Designing a minibinder for pyridoxamine 5'-phosphate oxidase

The binder covers a surface of pyridoxamine 5'-phosphate oxidase made of strands, loops and the side of a helix, where hydrophobic side chains lie among lysines and exposed backbone groups.

Target sequence: MVKMPKEVKDMIGDPGASRTLATVDADGMVNCVPIGTFSAIDDETIVFADVFLGKTKENLEATKKASVTAWKGMNGYQVKGEFQGFQTSGDLFEKVAKQVKDALKLDIKAVGTIKAKEIYDISVGPDAGKKIA

Starting binder, 71 residues: GNFLPNLKTDEEALAFLRRNGFPISTLEEGDRYADRLAREFFRDDPEMYRKFKSKPRRARFMIAVLILENQ

Predicted complex (target, then binder):
Amino acid sequence: MVKMPKEVKDMIGDPGASRTLATVDADGMVNCVPIGTFSAIDDETIVFADVFLGKTKENLEATKKASVTAWKGMNGYQVKGEFQGFQTSGDLFEKVAKQVKDALKLDIKAVGTIKAKEIYDISVGPDAGKKIA
Amino acid sequence: GNFLPNLKTDEEALAFLRRNGFPISTLEEGDRYADRLAREFFRDDPEMYRKFKSKPRRARFMIAVLILENQ
């Protein structure tokens, strides 16, 4: 596991950034969708909500493999990690559920977390593709 | 922190859809794309579609992105 630098956490949690989640099924087929609810809850952990997840949820439960990209303008990062499971109760779940309910009047099904394993700079420039951690 | 954007203006709402992959240039195009997604996604749940239609544009756009997460 690795610790995400502040700039990585800030980009992942910036609703003004583009953020996607790539996953893979048991047969090796990939899927990649936008995720509107990403945040970094500590140096190692990315959280997201399951509101209407489909194939992404199936892939995460089957293979645990995740790649998160977040970019804004010319700067961006990729965090490759391991899905830790969905929570349907507890403080994190209730906090996310309240925010989604207040904003959209929708319930969430769960919160998911991803533990960071590898971090890459994907910014435009000489460091593109460099492993940060 | 905040898990959803606080979209305060029409400009912010348009930018939000564009950065989440919607190929739109105007808010009206955004309205049409979001409605098309919601109509199909909620085709077997007319009450949810009605609730979607009653929401302000900014909420409809955020829900449209959540629908894309289903893909």

All structures and outcomes here are computed predictions, and none has been checked by experiment. Each trial makes its swaps on the running best, initially the starting binder, and is compared with it. Residues belong to the binder unless marked as the target's.

1. Q: What do Glu69Lys and Gln71His do? A: They are predicted to be very harmful. Glu69, in helix 4, rests on target Ile35 and hydrogen-bonds to the backbone of target Gly36, while the backbone of terminal Gln71 bonds to target Asn31. The variant cannot be placed reliably, and the charge reversal cannot be blamed separately.

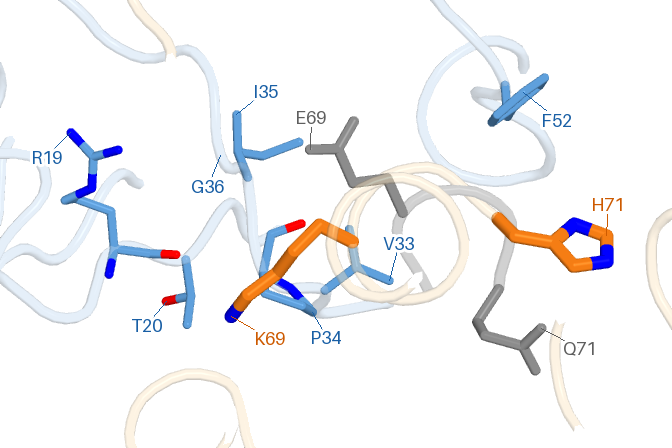
Glu69Lys and Gln71His overlaid on the earlier pose near target Pro34, Ile35 and Gly36, with old side chains gray, new ones orange and target residues blue. In every panel, a dashed line is a polar contact in that particular model; the text counts only contacts that most of the models share.

2. Q: How do Pro5Phe and Asn70Val fare? A: Predicted binding is weaker. Loop position 5 leaves target Pro15 for target Val100, Ala103 and Leu104, and Leu4 loses its contact with that leucine, suggesting competition for the patch. In helix 4, Asn70's hydrogen bond to the target's Phe52 backbone gives way to backbone bonds between Val70 and target Gly54 and Lys55.

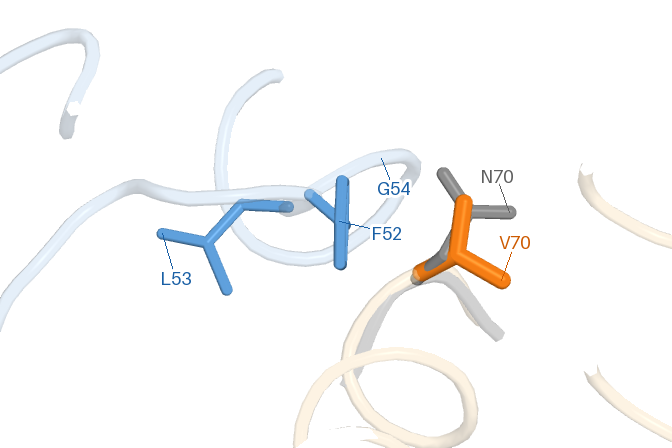
Asn70Val beside target Phe52, Leu53 and Gly54.

3. Q: What follows from Lys55Asn? A: It is predicted to strengthen binding and joins the running best. This loop residue keeps its hydrogen bond to the target's Leu104 backbone and now also nestles against target Leu104 and Lys105. Ser54 gains hydrogen bonds to that lysine. A short, neutral amide probably sits more comfortably there than another positive charge.

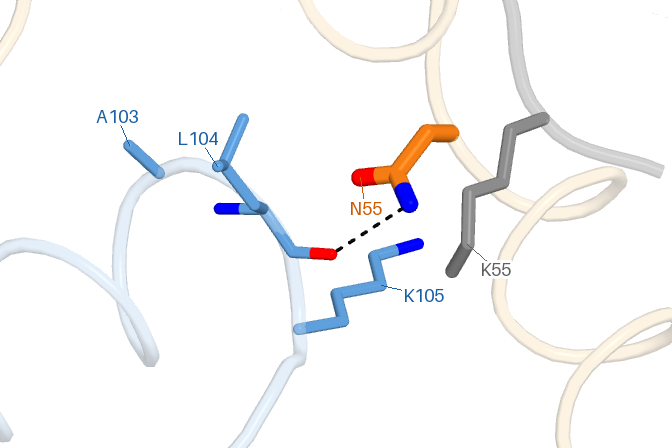
Lys55Asn beside target Ala103, Leu104 and Lys105.

4. Q: What about Arg19His with Leu66Met? A: The pair is expected to hurt greatly. Arg19, in helix 1, hydrogen-bonds to the target backbone at Pro15 and Ala17, and Leu66, in helix 4, lies against target Val51 and Phe52. No dependable pose emerges. Histidine's shorter reach, methionine's flexibility or both could be responsible.

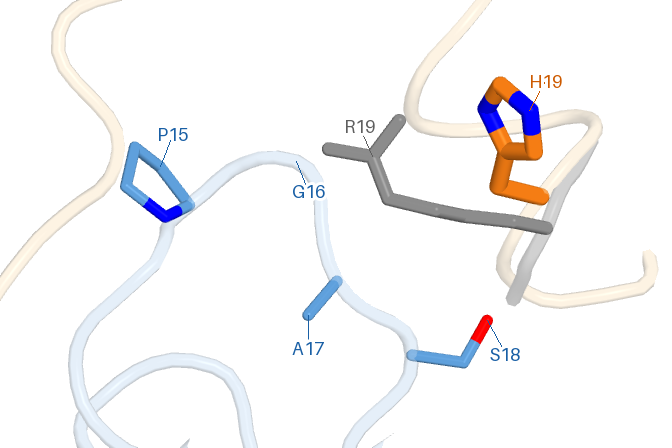
Arg19His beside the target stretch from Pro15 to Ser18.

5. Q: How do Phe3Pro and Glu69Asn compare? A: Predicted binding is much weaker. Phe3, in the opening loop, fits between the target's strand residues Ser39, Ile41 and Val47 and its helix residues Leu92, Lys95, Val96 and Gln99. Proline reaches only target Thr37 and Gln99 and loses the backbone hydrogen bond to the latter. Asn69 bonds to the target backbone at Pro34 instead of Gly36. Either change could be costly.

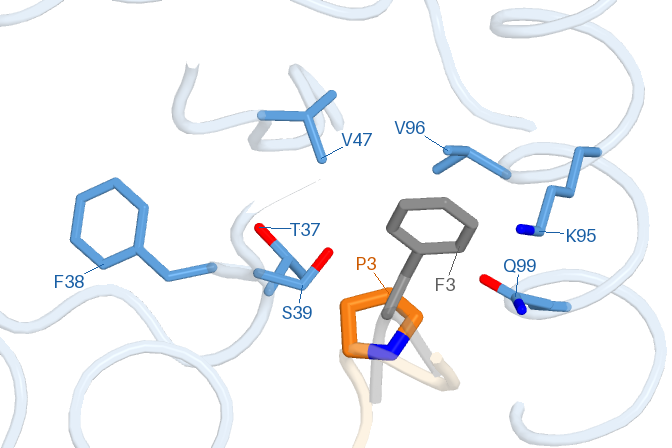
Phe3Pro among target Thr37, Ser39, Val47, Val96 and Gln99.

6. Q: What comes of Lys51Gly and Leu66Trp? A: They are predicted to weaken binding sharply. Glycine removes a helix 3 charge close to target Lys101 but makes little contact itself. Trp66 keeps target Phe52 while trading target Val51 for Gly36 and Leu104. The binder shifts, and Phe3 loses target Ser39, Ile41 and Val47. The bulky ring may displace the binder, or glycine may loosen its helix.

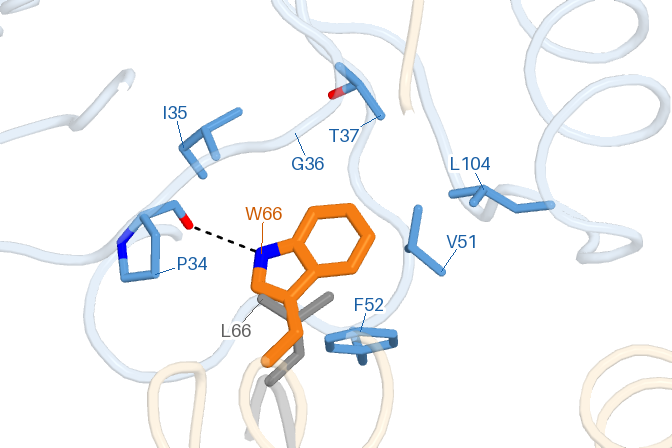
Leu66Trp near target Gly36, Val51, Phe52 and Leu104, with the old binder overlaid on the new pose.

7. Q: What happens with Asn55Tyr and Glu69Met? A: Together they are predicted to be very harmful. Both original side chains hydrogen-bond to the target backbone, at Leu104 and Gly36 respectively. Tyrosine is far bulkier than asparagine, and methionine lacks glutamate's carboxylate, but the variant's placement is too uncertain to reveal new contacts.

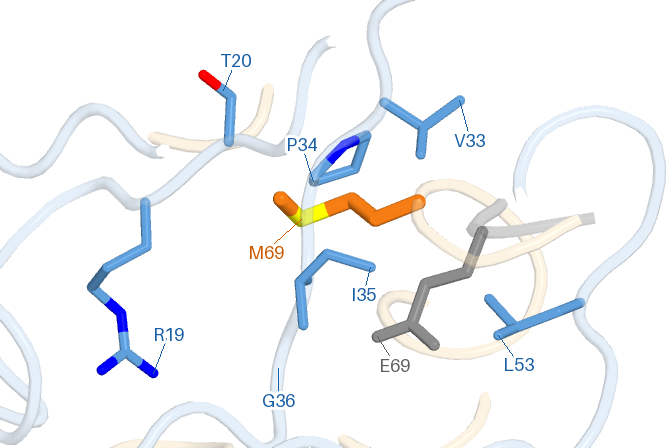
Glu69Met overlaid on the earlier pose near target Pro34, Ile35 and Gly36.

8. Q: And Ser54Lys with Glu69Gln? A: These swaps are expected to hurt badly. Ser54, in helix 3, hydrogen-bonds to target Lys105, which the like-charged Lys54 only grazes. Gln69 touches target Pro34 and Ile35 but lacks the bond to target Gly36. Lost hydrogen bonding at either site may explain the decline.

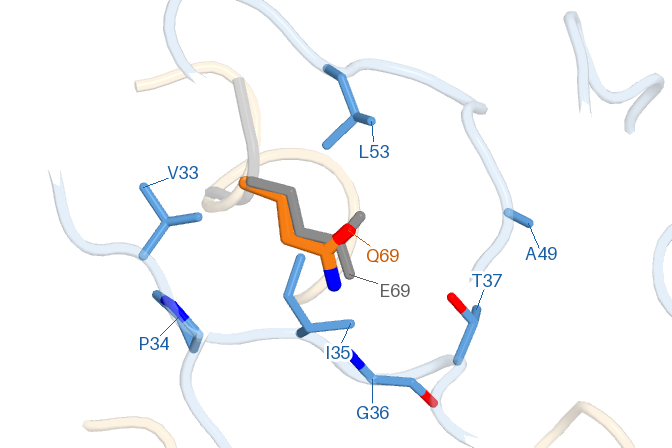
Glu69Gln beside target Pro34, Ile35 and Gly36.

9. Q: What do Phe3Glu and Glu69Leu bring? A: Predicted binding is far weaker, with no trustworthy pose. One swap puts a charge where an aromatic ring meets target Val47 and Val96. The other puts a hydrocarbon where a carboxylate bonds to target Gly36. Both are plausible mismatches.

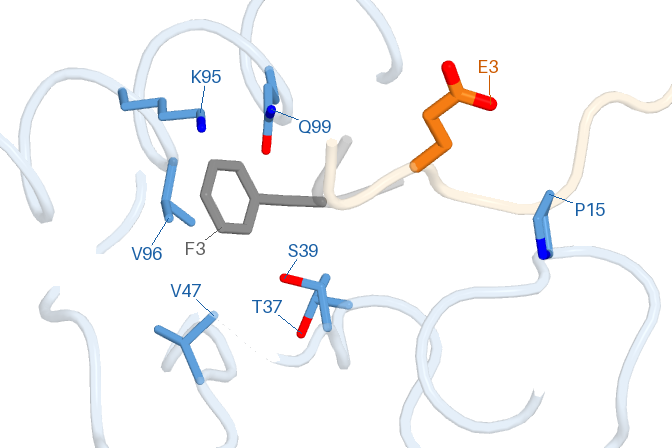
Phe3Glu among target Ser39, Val47, Lys95, Val96 and Gln99.

10. Q: How does Asn55Phe fare? A: It is predicted to be harmful. The ring still touches target Leu104 and Lys105 but cannot hydrogen-bond to the backbone there. Ser54 also loses its bonds to target Lys105, although Lys51 gains one. Packing alone seems insufficient at position 55.

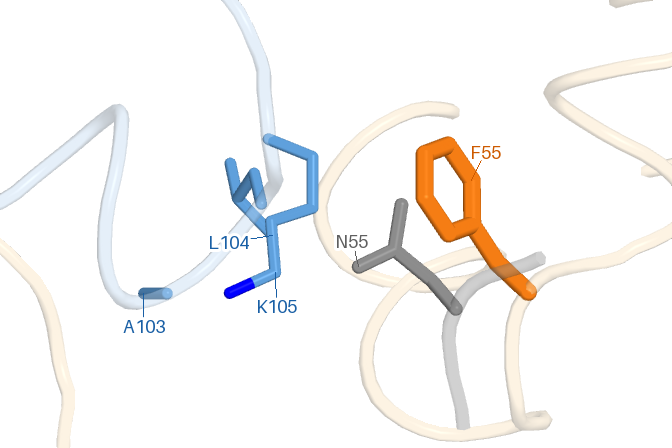
Asn55Phe beside target Ala103, Leu104 and Lys105.

11. Q: What is the effect of Ile24Val and Asn55Gln? A: The pair is predicted to be helpful, and both carry forward. Gln55 keeps the bond to the target's Leu104 backbone and leans on target Lys105, where Lys51 replaces Ser54 as a hydrogen-bond partner. Loop position 24 has no lasting target contact before or after, and neither swap can be credited alone.

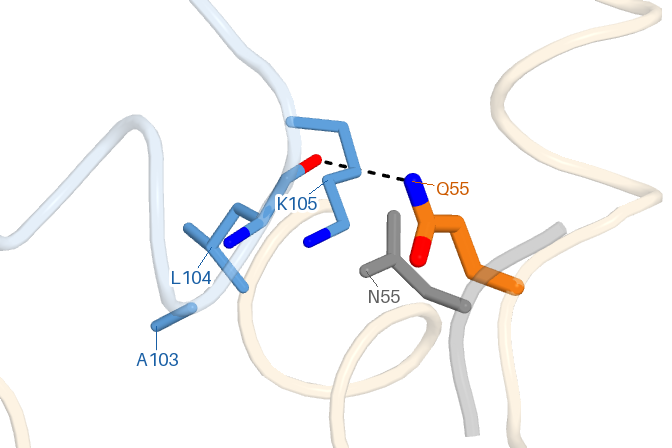
Asn55Gln beside target Ala103, Leu104 and Lys105.

12. Q: What about Asn2Glu with Phe22Val? A: Predicted binding is stronger, so both enter the running best. Asn2, in the opening loop, only brushes the target, whereas Glu2 forms a salt bridge with target Lys95 and a backbone hydrogen bond to target Gln99, which Gly1 gives up. The charge pairing plausibly contributes, but loop position 22, without steady contact either way, could act indirectly.

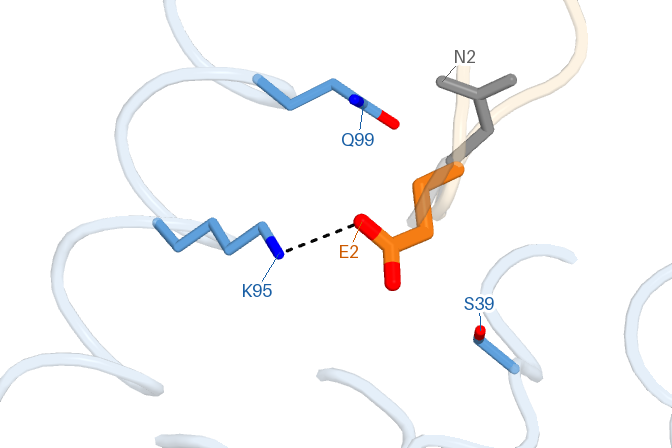
Asn2Glu beside target Ser39, Lys95 and Gln99.

13. Q: What do Tyr33Glu and Gln55Asn do? A: They are predicted to be harmless, with no clear gain, so the running best stands. Position 33, in helix 2, makes no steady target contact in either form. Asn55 keeps the bond to target Leu104, while Ser54 takes over from Lys51 at target Lys105.

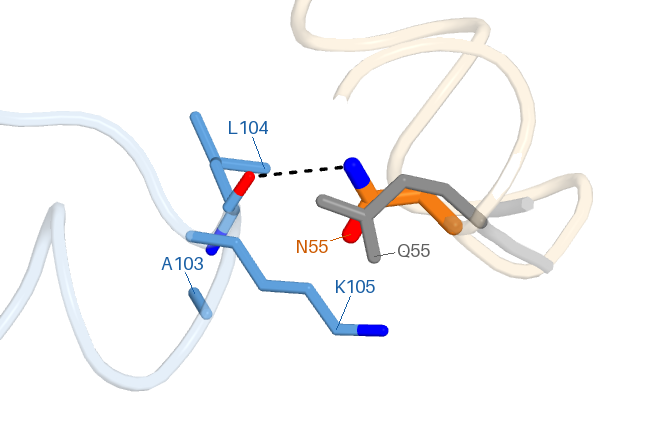
Gln55Asn beside target Ala103, Leu104 and Lys105.

14. Q: How do Phe42Asn and Leu66Glu fare? A: They are predicted to weaken binding greatly. Phe42, in helix 2, and Leu66 both cover target Phe52, and Leu66 also meets target Val51. The variant finds no reliable placement, perhaps because polar side chains suit this hydrophobic patch poorly.

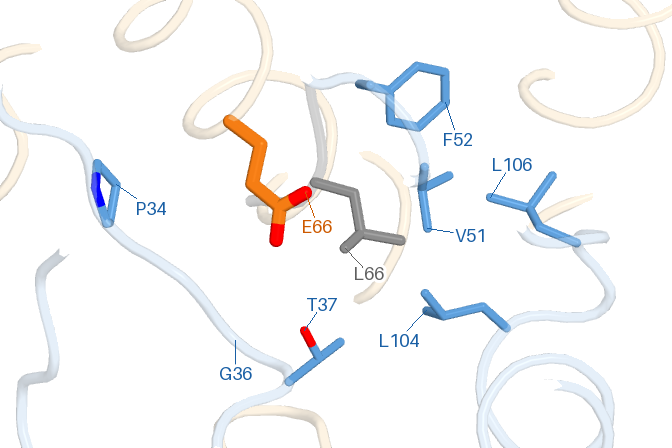
Leu66Glu near target Val51, Phe52, Leu104 and Leu106.

15. Q: What does Gln55Asn do alone? A: Predicted binding is about the same, and Gln55 stays. Both amides bond to the target's Leu104 backbone, and asparagine adds packing on that residue. Ser54 again gains a bond to target Lys105 as Lys51 lets go, apparently an even exchange.

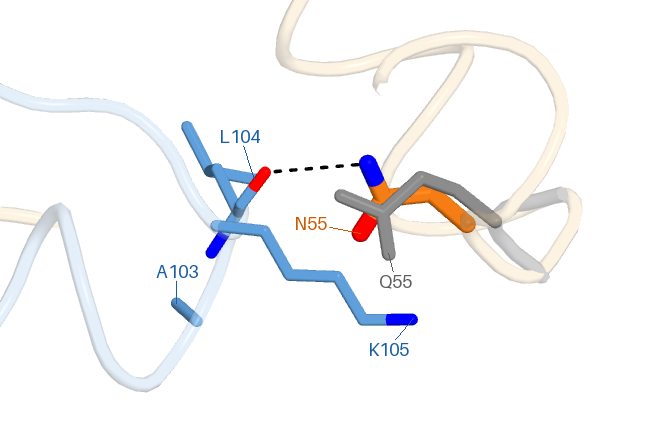
Gln55Asn with target Ala103, Leu104 and Lys105.

16. Q: And Leu68Val? A: It is expected neither to help nor to hurt, and is not kept. Leu68, in helix 4, skims target Val33 and Pro34. Valine settles against that proline, while Asn70 loses its packing on target Phe52, possibly offsetting the gain.

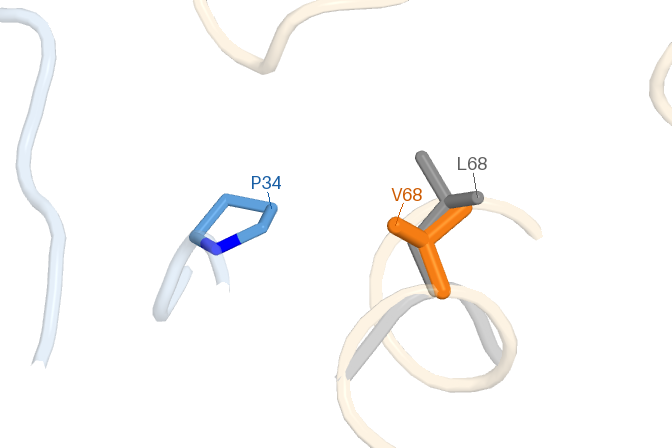
Leu68Val beside target Pro34.

17. Q: What comes of Phe41Met? A: It is predicted to be harmless but no improvement, leaving the running best unchanged. Either side chain reaches from helix 2 to target Phe52, suggesting that an aromatic ring is optional here. Elsewhere, Leu68 gains contact with target Pro34 and Lys51 loses its bond to target Lys105.

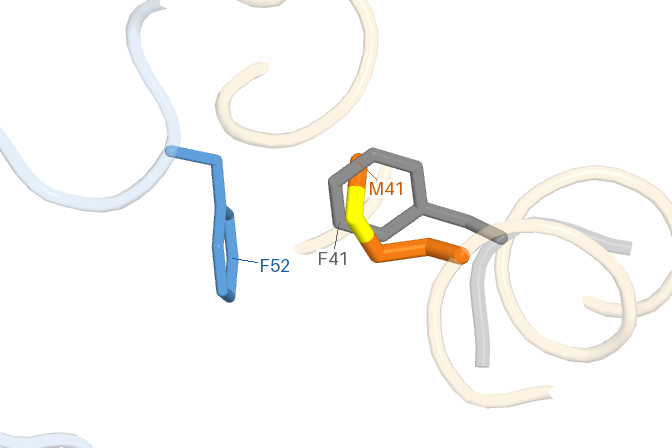
Phe41Met beside target Phe52.

The overall best design comes from trial 12. It carries Asn2Glu, Phe22Val, Ile24Val and Lys55Gln, and its predicted binding is much stronger than the starting binder's.

Final sequence: GEFLPNLKTDEEALAFLRRNGVPVSTLEEGDRYADRLAREFFRDDPEMYRKFKSQPRRARFMIAVLILENQ

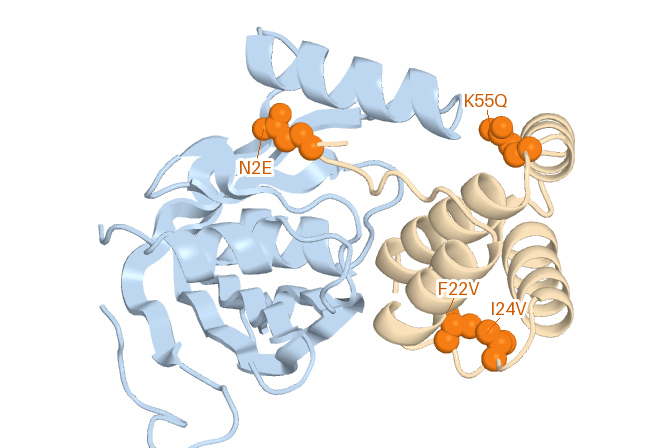
The final complex, with the target pale blue, the binder pale orange and side chains that differ from the start as orange spheres.

The predictions favor hydrophobic anchors: Phe3 between the target's strands and helix, Phe42, Leu66 and Ile67 around target Phe52, and Leu4, Met62 and Ile63 on target Leu104. Position 41 accepts phenylalanine or methionine, and position 68 leucine or valine.

Around these anchors, they favor asparagine or glutamine at position 55, bonding to the target's Leu104 backbone, along with Glu2 beside target Lys95 and Arg19, Glu69 and Asn70 bonding to target loop backbone. Every replacement of Glu69 accompanies much weaker predicted binding, though always alongside another swap. The predictions disfavor lysine or phenylalanine at 55 and, on the evidence of paired swaps, losing the ring at 3, enlarging Leu66, or making the hydrophobic anchors polar.